The binder covers a surface of the PhiH1 repressor-like protein made of two helices, a pair of strands and the neighboring loops. It is rich in acidic side chains, with a nonpolar patch among them.

Target sequence: MRKPGDWMQNPTDERILEVLNTGLELGPSTIARNIDRHRTGVSRRLSVLTDYGLAKQVDDGYYAITDLGEQYLEGELDASELDESANGH

Starting antibody Fv: VH: EVQLVESGGGLVQPGGSLRLSCAASGFTINDYDMHWVRQAPGKGLEWVGWIFARVNFRDYADSVKGRFTISADTSKNTAYLQMNSLRAEDTAVYYCARSHRGFDYWGQGTLVTVSS VL: DIQMTQSPSSLSASVGDRVTITCRASQDIKHFLAWYQQKPGKAPKLLIYSASTLQSGVPSRFSGSGSGTDFTLTISSLQPEDFATYYCQQRYKRLPTFGQGTKVEIK

Predicted complex (target, then binder):
């Protein structure tokens, strides 16, 4: 059903997206507690998910799922089709 | 105070080309899906296509595939709709919209008239 | 493509009436449905997303319900400013599509 890209680190990436798919805007610490992971690891994966367009930062320290992220979780998006962000890397 | 302003509409002959602009302020287009929606006079809304500039992901309605191209210049915070091989049925007001849990902000639209 | 069919195409109602507009999808779209209001000469305005969630700043007389293929927009007590055309939109697939619209006219 879901079609992950090679750039993803599952299950952590999907667990992050699933928590955000509740509709809440959450920080790394809250996400980490809810998926039983370290905050630092969650922060890194949030940055990667944002670079690939499945999550976005909505305020300082808060993240939300994107429309693409919702489509990924529903199996309507092949995440291997996404390119990493070109934002000054 | 999110704002979207379309420009570049006008009168063009069939087979011609036109480029529309959607200038955004109050947010960074790199972080949002940007959509084009058109409305022919007296008709309903028709989705045209979209771009997610961060990953340069794009898609189009079947009615415009191969003729229309959506692009973005994130340094100008502006999305573009390049329309080629225009037809009379492309006559419409063209809106750009931002998507965040729905199309939550729209521009005021720019009219494109395709007529001989 | 997912086709969205609205009923009715138009209606006339009086101030204070309860108005119901339906939207039917050609396939299961779960809860990925939005409702928009458009007044003449203006851009559409988002009313409801995720089938039933009211957009910020939208009056509480608007409500949405449904899931799967059948959806309803309800205006509990029609006001003069609610004279408009209403559109549903599916956002389940990457190619979102709109219903044909429902024009609400004040008697």
């Amino acid at each position: 059903m879901r079609k992950p890209g090679d750039w993803m680190q599952n299950p952590t990436d999907e667990r992050i997206l699933e928590v955000l798919n509740t509709g809440l805007e959450l920080g790394p610490s809250t996400i980490a507690r809810n998926i039983d992971r370290h905050r630092t690891g969650v922060s890194r994966r949030l940055s990667v998910l944002t670079d690939y367009g499945l999550a976005k930062q909505v305020d300082d320290g808060y993240y939300a799922i994107t429309d693409l992220g919702e489509q990924y979780l529903e199996g309507e998006l092949d995440a291997s089709e996404l390119d990493e962000s070109a934002n000054g890397h | 105070e999110v704002q979207l302003v379309e420009s570049g509409g006008g009168l063009v002959q069939p087979g011609g080309s036109l480029r529309l602009s959607c200038a955004a302020s109050g947010f960074t287009i790199n972080d949002y899906d940007m959509h084009w929606v058109r409305q022919a006079p007296g008709k309903g809304l028709e989705w045209v296509g979209w771009i997610f500039a961060r990953v340069n992901f794009r898609d189009y309605a079947d009615s415009v595939k191969g003729r229309f191209t959506i692009s973005a210049d994130t340094s100008k915070n502006t999305a573009y709709l390049q329309m080629n091989s225009l037809r009379a049925e492309d006559t419409a007001v063209y809106y750009c919209a931002r998507s965040h849990r729905g199309f939550d902000y729209w521009g005021q639209g720019t009219l494109v008239t395709v007529s001989s | 493509d997912i086709q969205m069919t609205q009923s009715p195409s138009s209606l006339s109602a009086s101030v204070g009436d309860r108005v119901t507009i339906t939207c039917r999808a050609s396939q299961d779209i779960k809860h990925f449905l939005a409702w928009y209001q458009q007044k003449p000469g203006k851009a559409p305005k988002l009313l409801i997303y995720s089938a039933s969630t009211l957009q910020s700043g939208v009056p509480s007389r608007f409500s949405g319900s449904g899931s799967g293929t059948d959806f309803t927009l309800t205006i509990s007590s029609l006001q003069p400013e609610d004279f408009a055309t209403y559109y549903c939109q599916q956002r389940y697939k990457r190619l979102p599509t709109f219903g044909q619209g429902t024009k609400v006219e004040i008697k």

All structures and binding effects here come from calculation, not experiment. Numbering is sequential along each chain. Binder residues are marked heavy or light. Each variant is built on and compared with the reference, the best design so far, and is dropped unless it improves on it.

The first variant is heavy F52H + light R91Y. The phenylalanine rests on target G53, T66 and L68, and the arginine pairs with target D67. The combination is predicted to diminish binding. No reliable pose emerges, and either a more polar ring or the lost charge could be responsible.

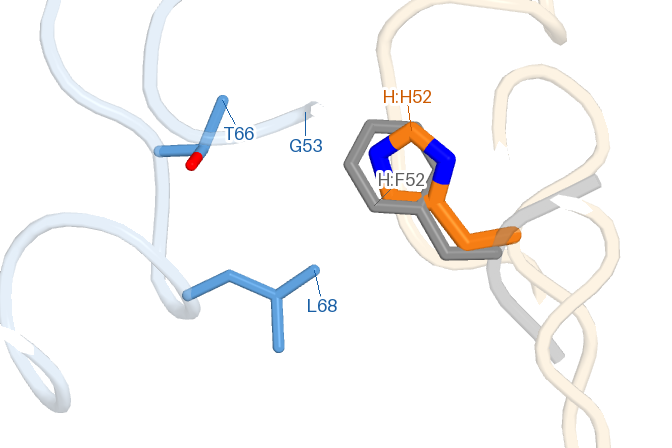
Heavy F52H near target G53, T66 and L68, with the old side chain gray, the new one orange and target residues blue. Here and below, any dashes link polar atoms that lie close in one sampled model; the text follows the consensus of the predictions, so the two can differ.

Heavy V55K + light R91N replaces a valine lying against target Y52 and the same arginine. It is predicted to bind more weakly, with no dependable placement. Both variants lacking light R91 forfeit its salt bridge, but neither isolates that loss.

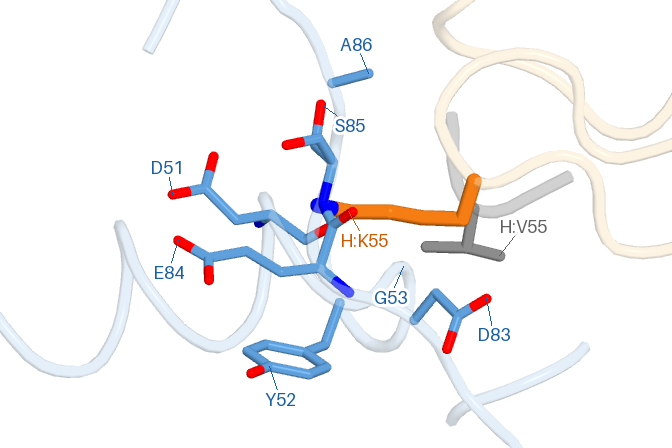
Heavy V55K, overlaid on the reference pose, near target D51, Y52 and G53.

Light K30R exchanges a lysine that pairs with target E74. It comes out behind in the prediction. The pose is uncertain, and since the charge is kept, the cause is unclear.

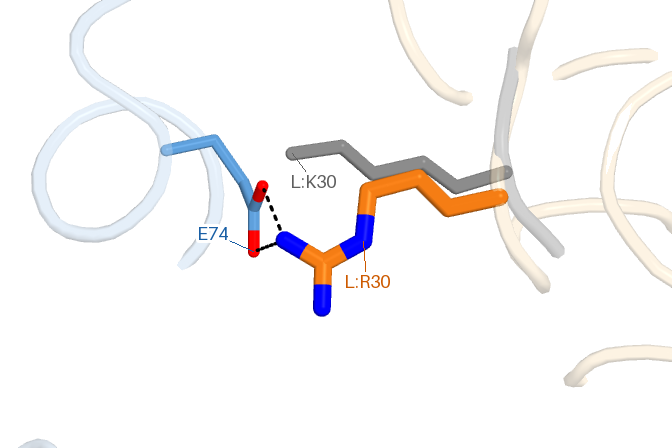
Light K30R beside target E74.

Heavy R101S shortens an arginine that only grazes target G23 and D67. The substitution is predicted to be damaging and leaves the pose unresolved. Positive charge may help near this acidic surface even without close contact.

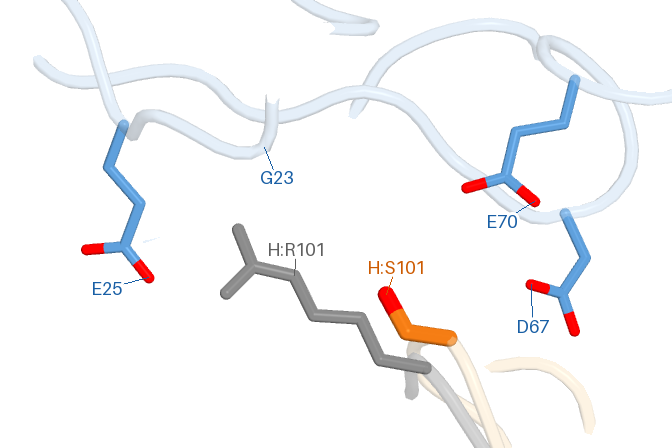
Heavy R101S near target G23, E25, D67 and E70.

Heavy F52Y adds a hydroxyl to the ring on target G53, T66 and L68. This is predicted to diminish binding. Without a trustworthy pose, one can only suspect that the patch dislikes added bulk or polarity.

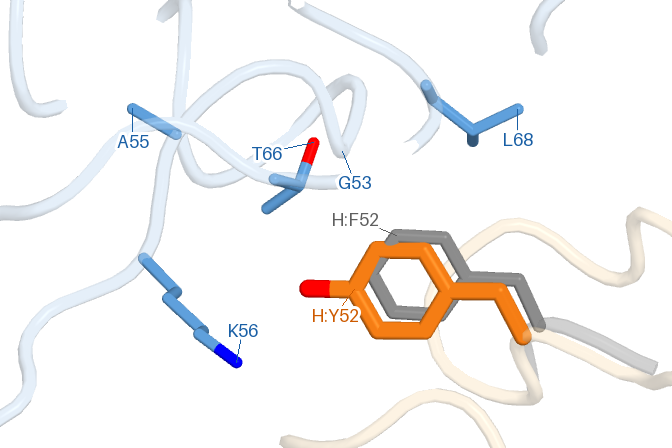
Heavy F52Y near target G53, T66 and L68.

Light R91Y + light R94L removes the arginines paired with target D67 and E81, respectively. The variant is predicted to bind more weakly. It finds no convincing pose, plausibly because two charges complementary to the target are gone.

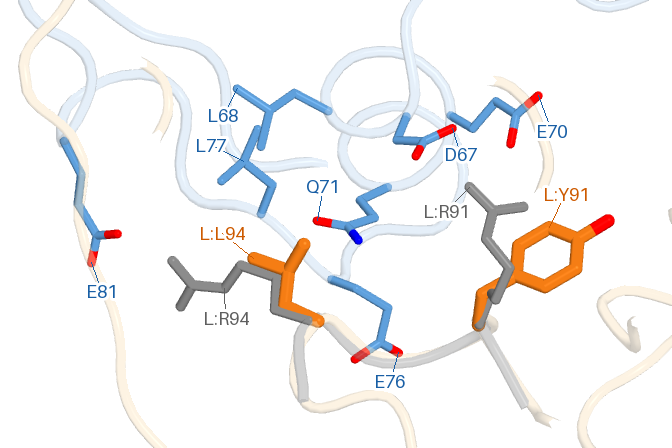
Light R91Y + light R94L, overlaid on the reference pose, near target D67, E70, E76 and E81.

Heavy R101T + light R94Y changes the arginine skirting target G23 and D67 and the one bridging to target E81. The prediction puts it behind, again with uncertain geometry. Lost charge may matter, though the two effects cannot be separated.

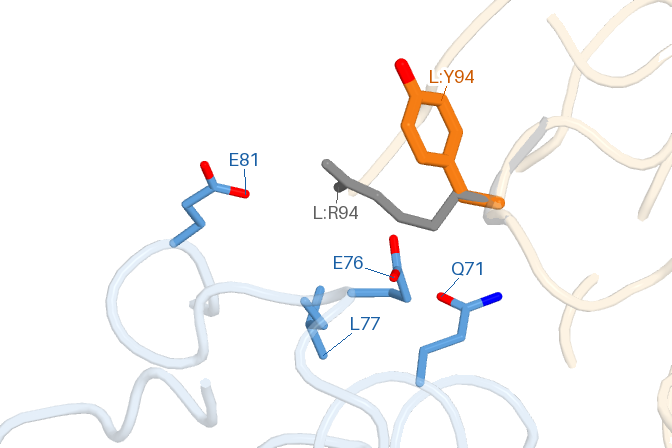
Light R94Y, overlaid on the reference pose, near target E76, L77 and E81.

Light K30N puts a neutral amide in place of the lysine at target E74. It is predicted to be damaging, and no clear pose results. In this reference lysine outperforms both replacements, perhaps through its combination of charge and shape.

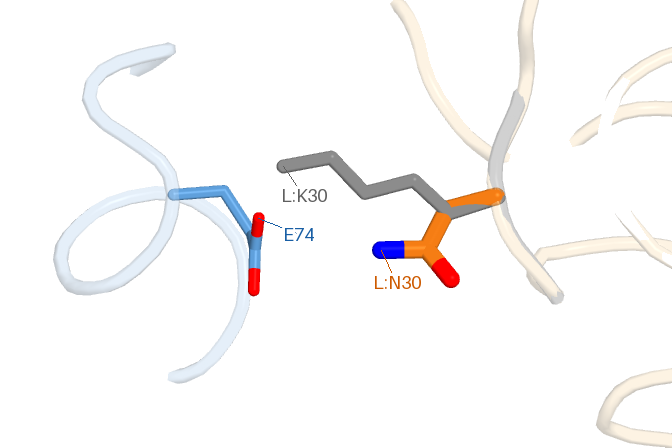
Light K30N, overlaid on the reference pose, beside target E74.

Heavy F52W + heavy F57I alters two rings that share target L68, the first also touching target G53 and T66. The pair is predicted to diminish binding. No firm pose shows whether crowding by tryptophan or poorer coverage by isoleucine is at fault.

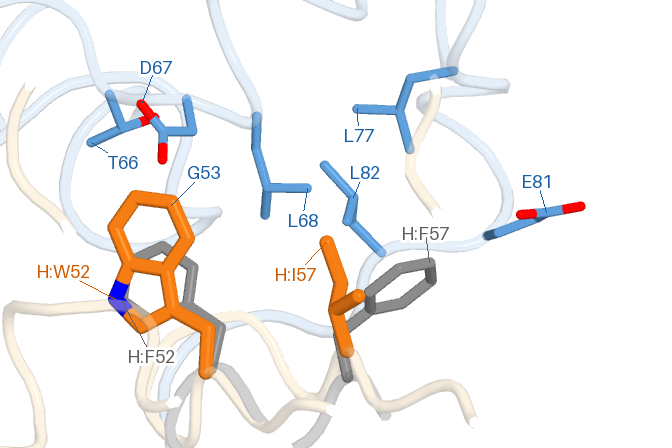
Heavy F52W + heavy F57I, overlaid on the reference pose, near target G53, T66 and L68.

Light F32G + light Y92R removes a ring lying on target E70 and E74 and a tyrosine that touches and hydrogen-bonds to target E76. The variant is predicted to bind far more tightly and becomes the reference. The glycine makes no lasting contact, while the arginine lies against target E74 in a salt bridge and bonds through its backbone to target Q71.

The effects spread. Heavy H35 hydrogen-bonds to target D67, heavy D33 bonds to its backbone, and heavy W50 settles against it. The salt bridges of light K30 and light R94 disappear, so neither is indispensable, and heavy F52 leaves target L68. Removing the ring may give the arginine room, but neither substitution is tested alone.

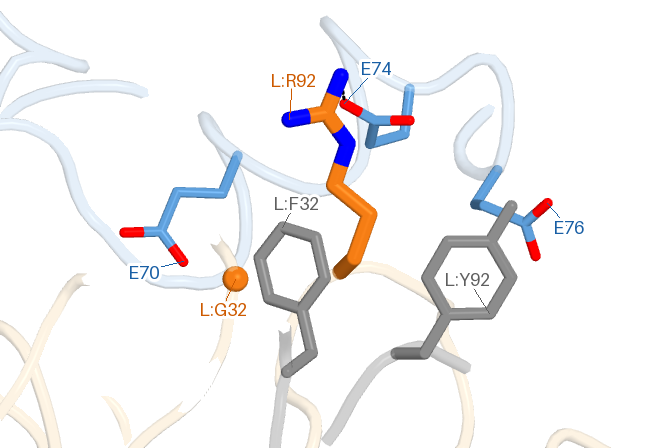
Light F32G + light Y92R near target E70, E74 and E76.

Heavy R54K + heavy S99G replaces an arginine that lies along target T50, D51 and S85, hydrogen-bonding to the last, and a serine bonded to target D67 and, through its backbone, K56. It comes out far behind in the prediction, with no credible pose. Loss of the guanidinium, loss of the hydroxyl or a looser loop could each contribute.

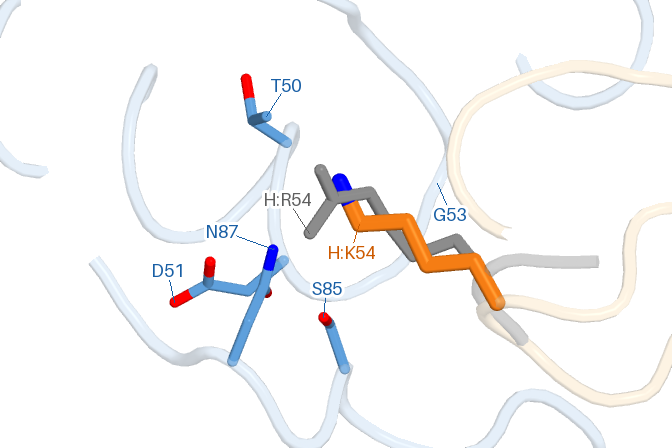
Heavy R54K near target T50, D51 and S85.

Heavy R54H changes only that arginine at target T50, D51 and S85. It is predicted to bind more weakly. Histidine bonds to the backbone of target T50, touches S85 and forms a backbone-to-backbone bond with target A86, but no longer covers D51. Heavy F52 regains target L68, while light R94 loses a bond to the backbone of target E76. Arginine's long reach and flat, charged tip probably suit this edge better.

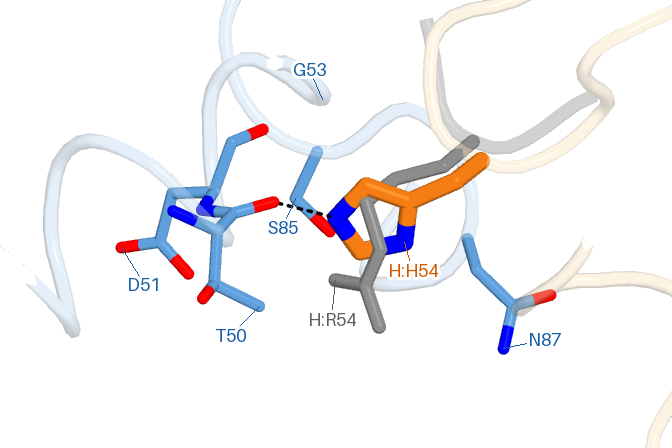
Heavy R54H near target T50, D51 and S85.

Heavy F52L swaps the ring, now touching target G53 and T66, for a branched aliphatic side chain. It is predicted to be advantageous and is carried forward. Leucine contacts target G53 and L68, and heavy D33 moves against target T66, although light R94 loses its bond to the backbone of target E76. The patch seems to prefer a compact nonpolar group, consistent with the histidine, tyrosine and tryptophan variants of the earlier reference.

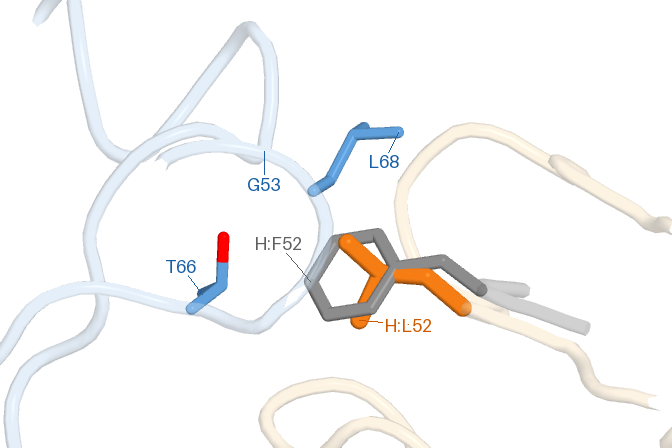
Heavy F52L near target G53, T66 and L68.

Light P96W enlarges a proline that has no persistent target contact. The substitution is predicted to boost binding and joins the reference. The indole lies against target D67 and Q71, probably filling unused space, and heavy R54 recovers a hydrogen bond to target S85.

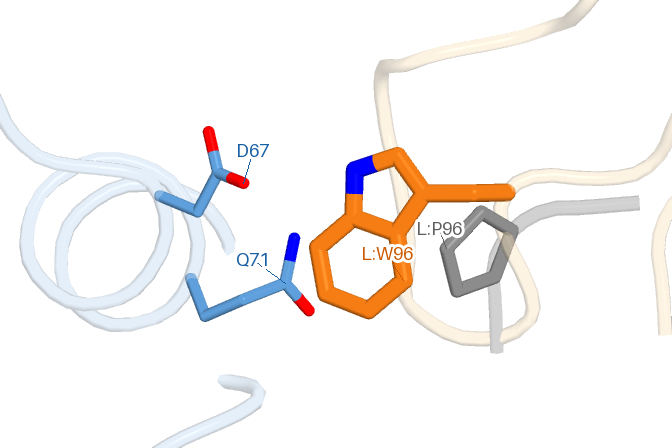
Light P96W near target D67 and Q71.

Heavy W50I + heavy H100M replaces a tryptophan covering target D67 and L68 and a histidine that lies against and hydrogen-bonds to target E25 and K56. The variant is predicted to bind much more weakly. Isoleucine scarcely reaches either partner, and light W96 loses target D67. Methionine extends its contacts to target V58 and A64 but makes neither hydrogen bond. Heavy D33 gains a bond to the backbone of target L68, yet the lost packing and polar contacts together apparently outweigh these additions.

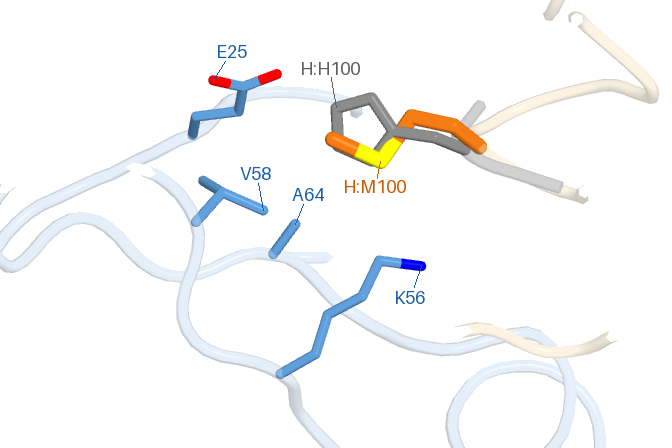
Heavy H100M near target E25, K56, V58 and A64.

Heavy H100N changes that histidine at target E25 and K56 on its own. It is predicted to diminish binding. Asparagine keeps both hydrogen bonds but loses the close packing. Since methionine offers packing without the bonds, histidine's merit is likely that it supplies both.

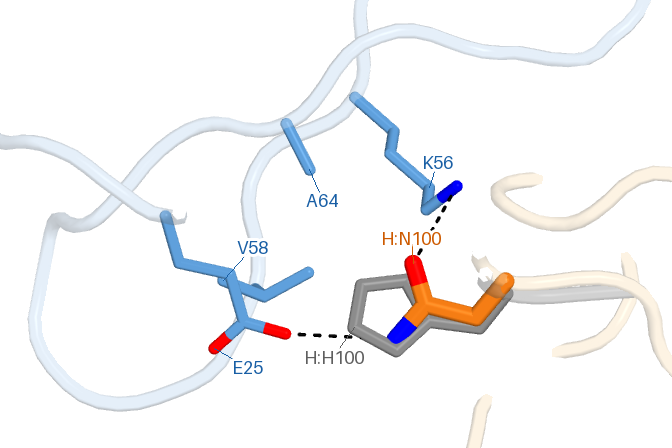
Heavy H100N near target E25, K56, V58 and A64.

The best design overall carries light F32G + light Y92R + heavy F52L + light P96W. It is predicted to bind far more tightly than the start, with a confidently modelled interface.

Final sequence: VH: EVQLVESGGGLVQPGGSLRLSCAASGFTINDYDMHWVRQAPGKGLEWVGWILARVNFRDYADSVKGRFTISADTSKNTAYLQMNSLRAEDTAVYYCARSHRGFDYWGQGTLVTVSS VL: DIQMTQSPSSLSASVGDRVTITCRASQDIKHGLAWYQQKPGKAPKLLIYSASTLQSGVPSRFSGSGSGTDFTLTISSLQPEDFATYYCQQRRKRLWTFGQGTKVEIK

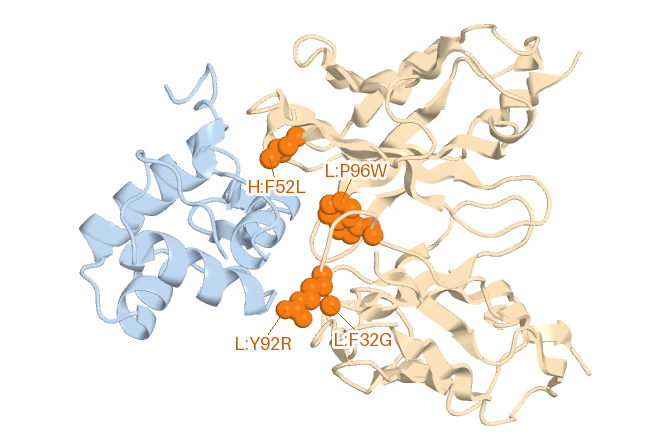
The final complex, with the target pale blue, the binder pale orange and side chains differing from the start as orange spheres.

The predictions favor a binder that surrounds target D67, with hydrogen bonds from heavy H35 and S99, a salt bridge from light R91, and broad aromatic faces at heavy W50 and light W96. Target E70, E74 and E76 are met by positive side chains at light R91, R92 and K93, the second introduced together with glycine at light 32. The patch of target G53, T66 and L68 favors leucine at heavy 52, with heavy F57 alongside. At the edges, arginine suits heavy 54 against target T50, D51 and S85, while histidine at heavy 100 both packs and bonds at target E25 and K56, backed by heavy R101.

The predictions discourage larger or more polar rings at heavy 52, neutral replacements for the arginines at heavy 54 and 101, and side chains at heavy 100 that only pack or only bond. Variants giving up light R91, heavy S99 or heavy W50 also fare poorly, though each carries a second substitution that may share the blame.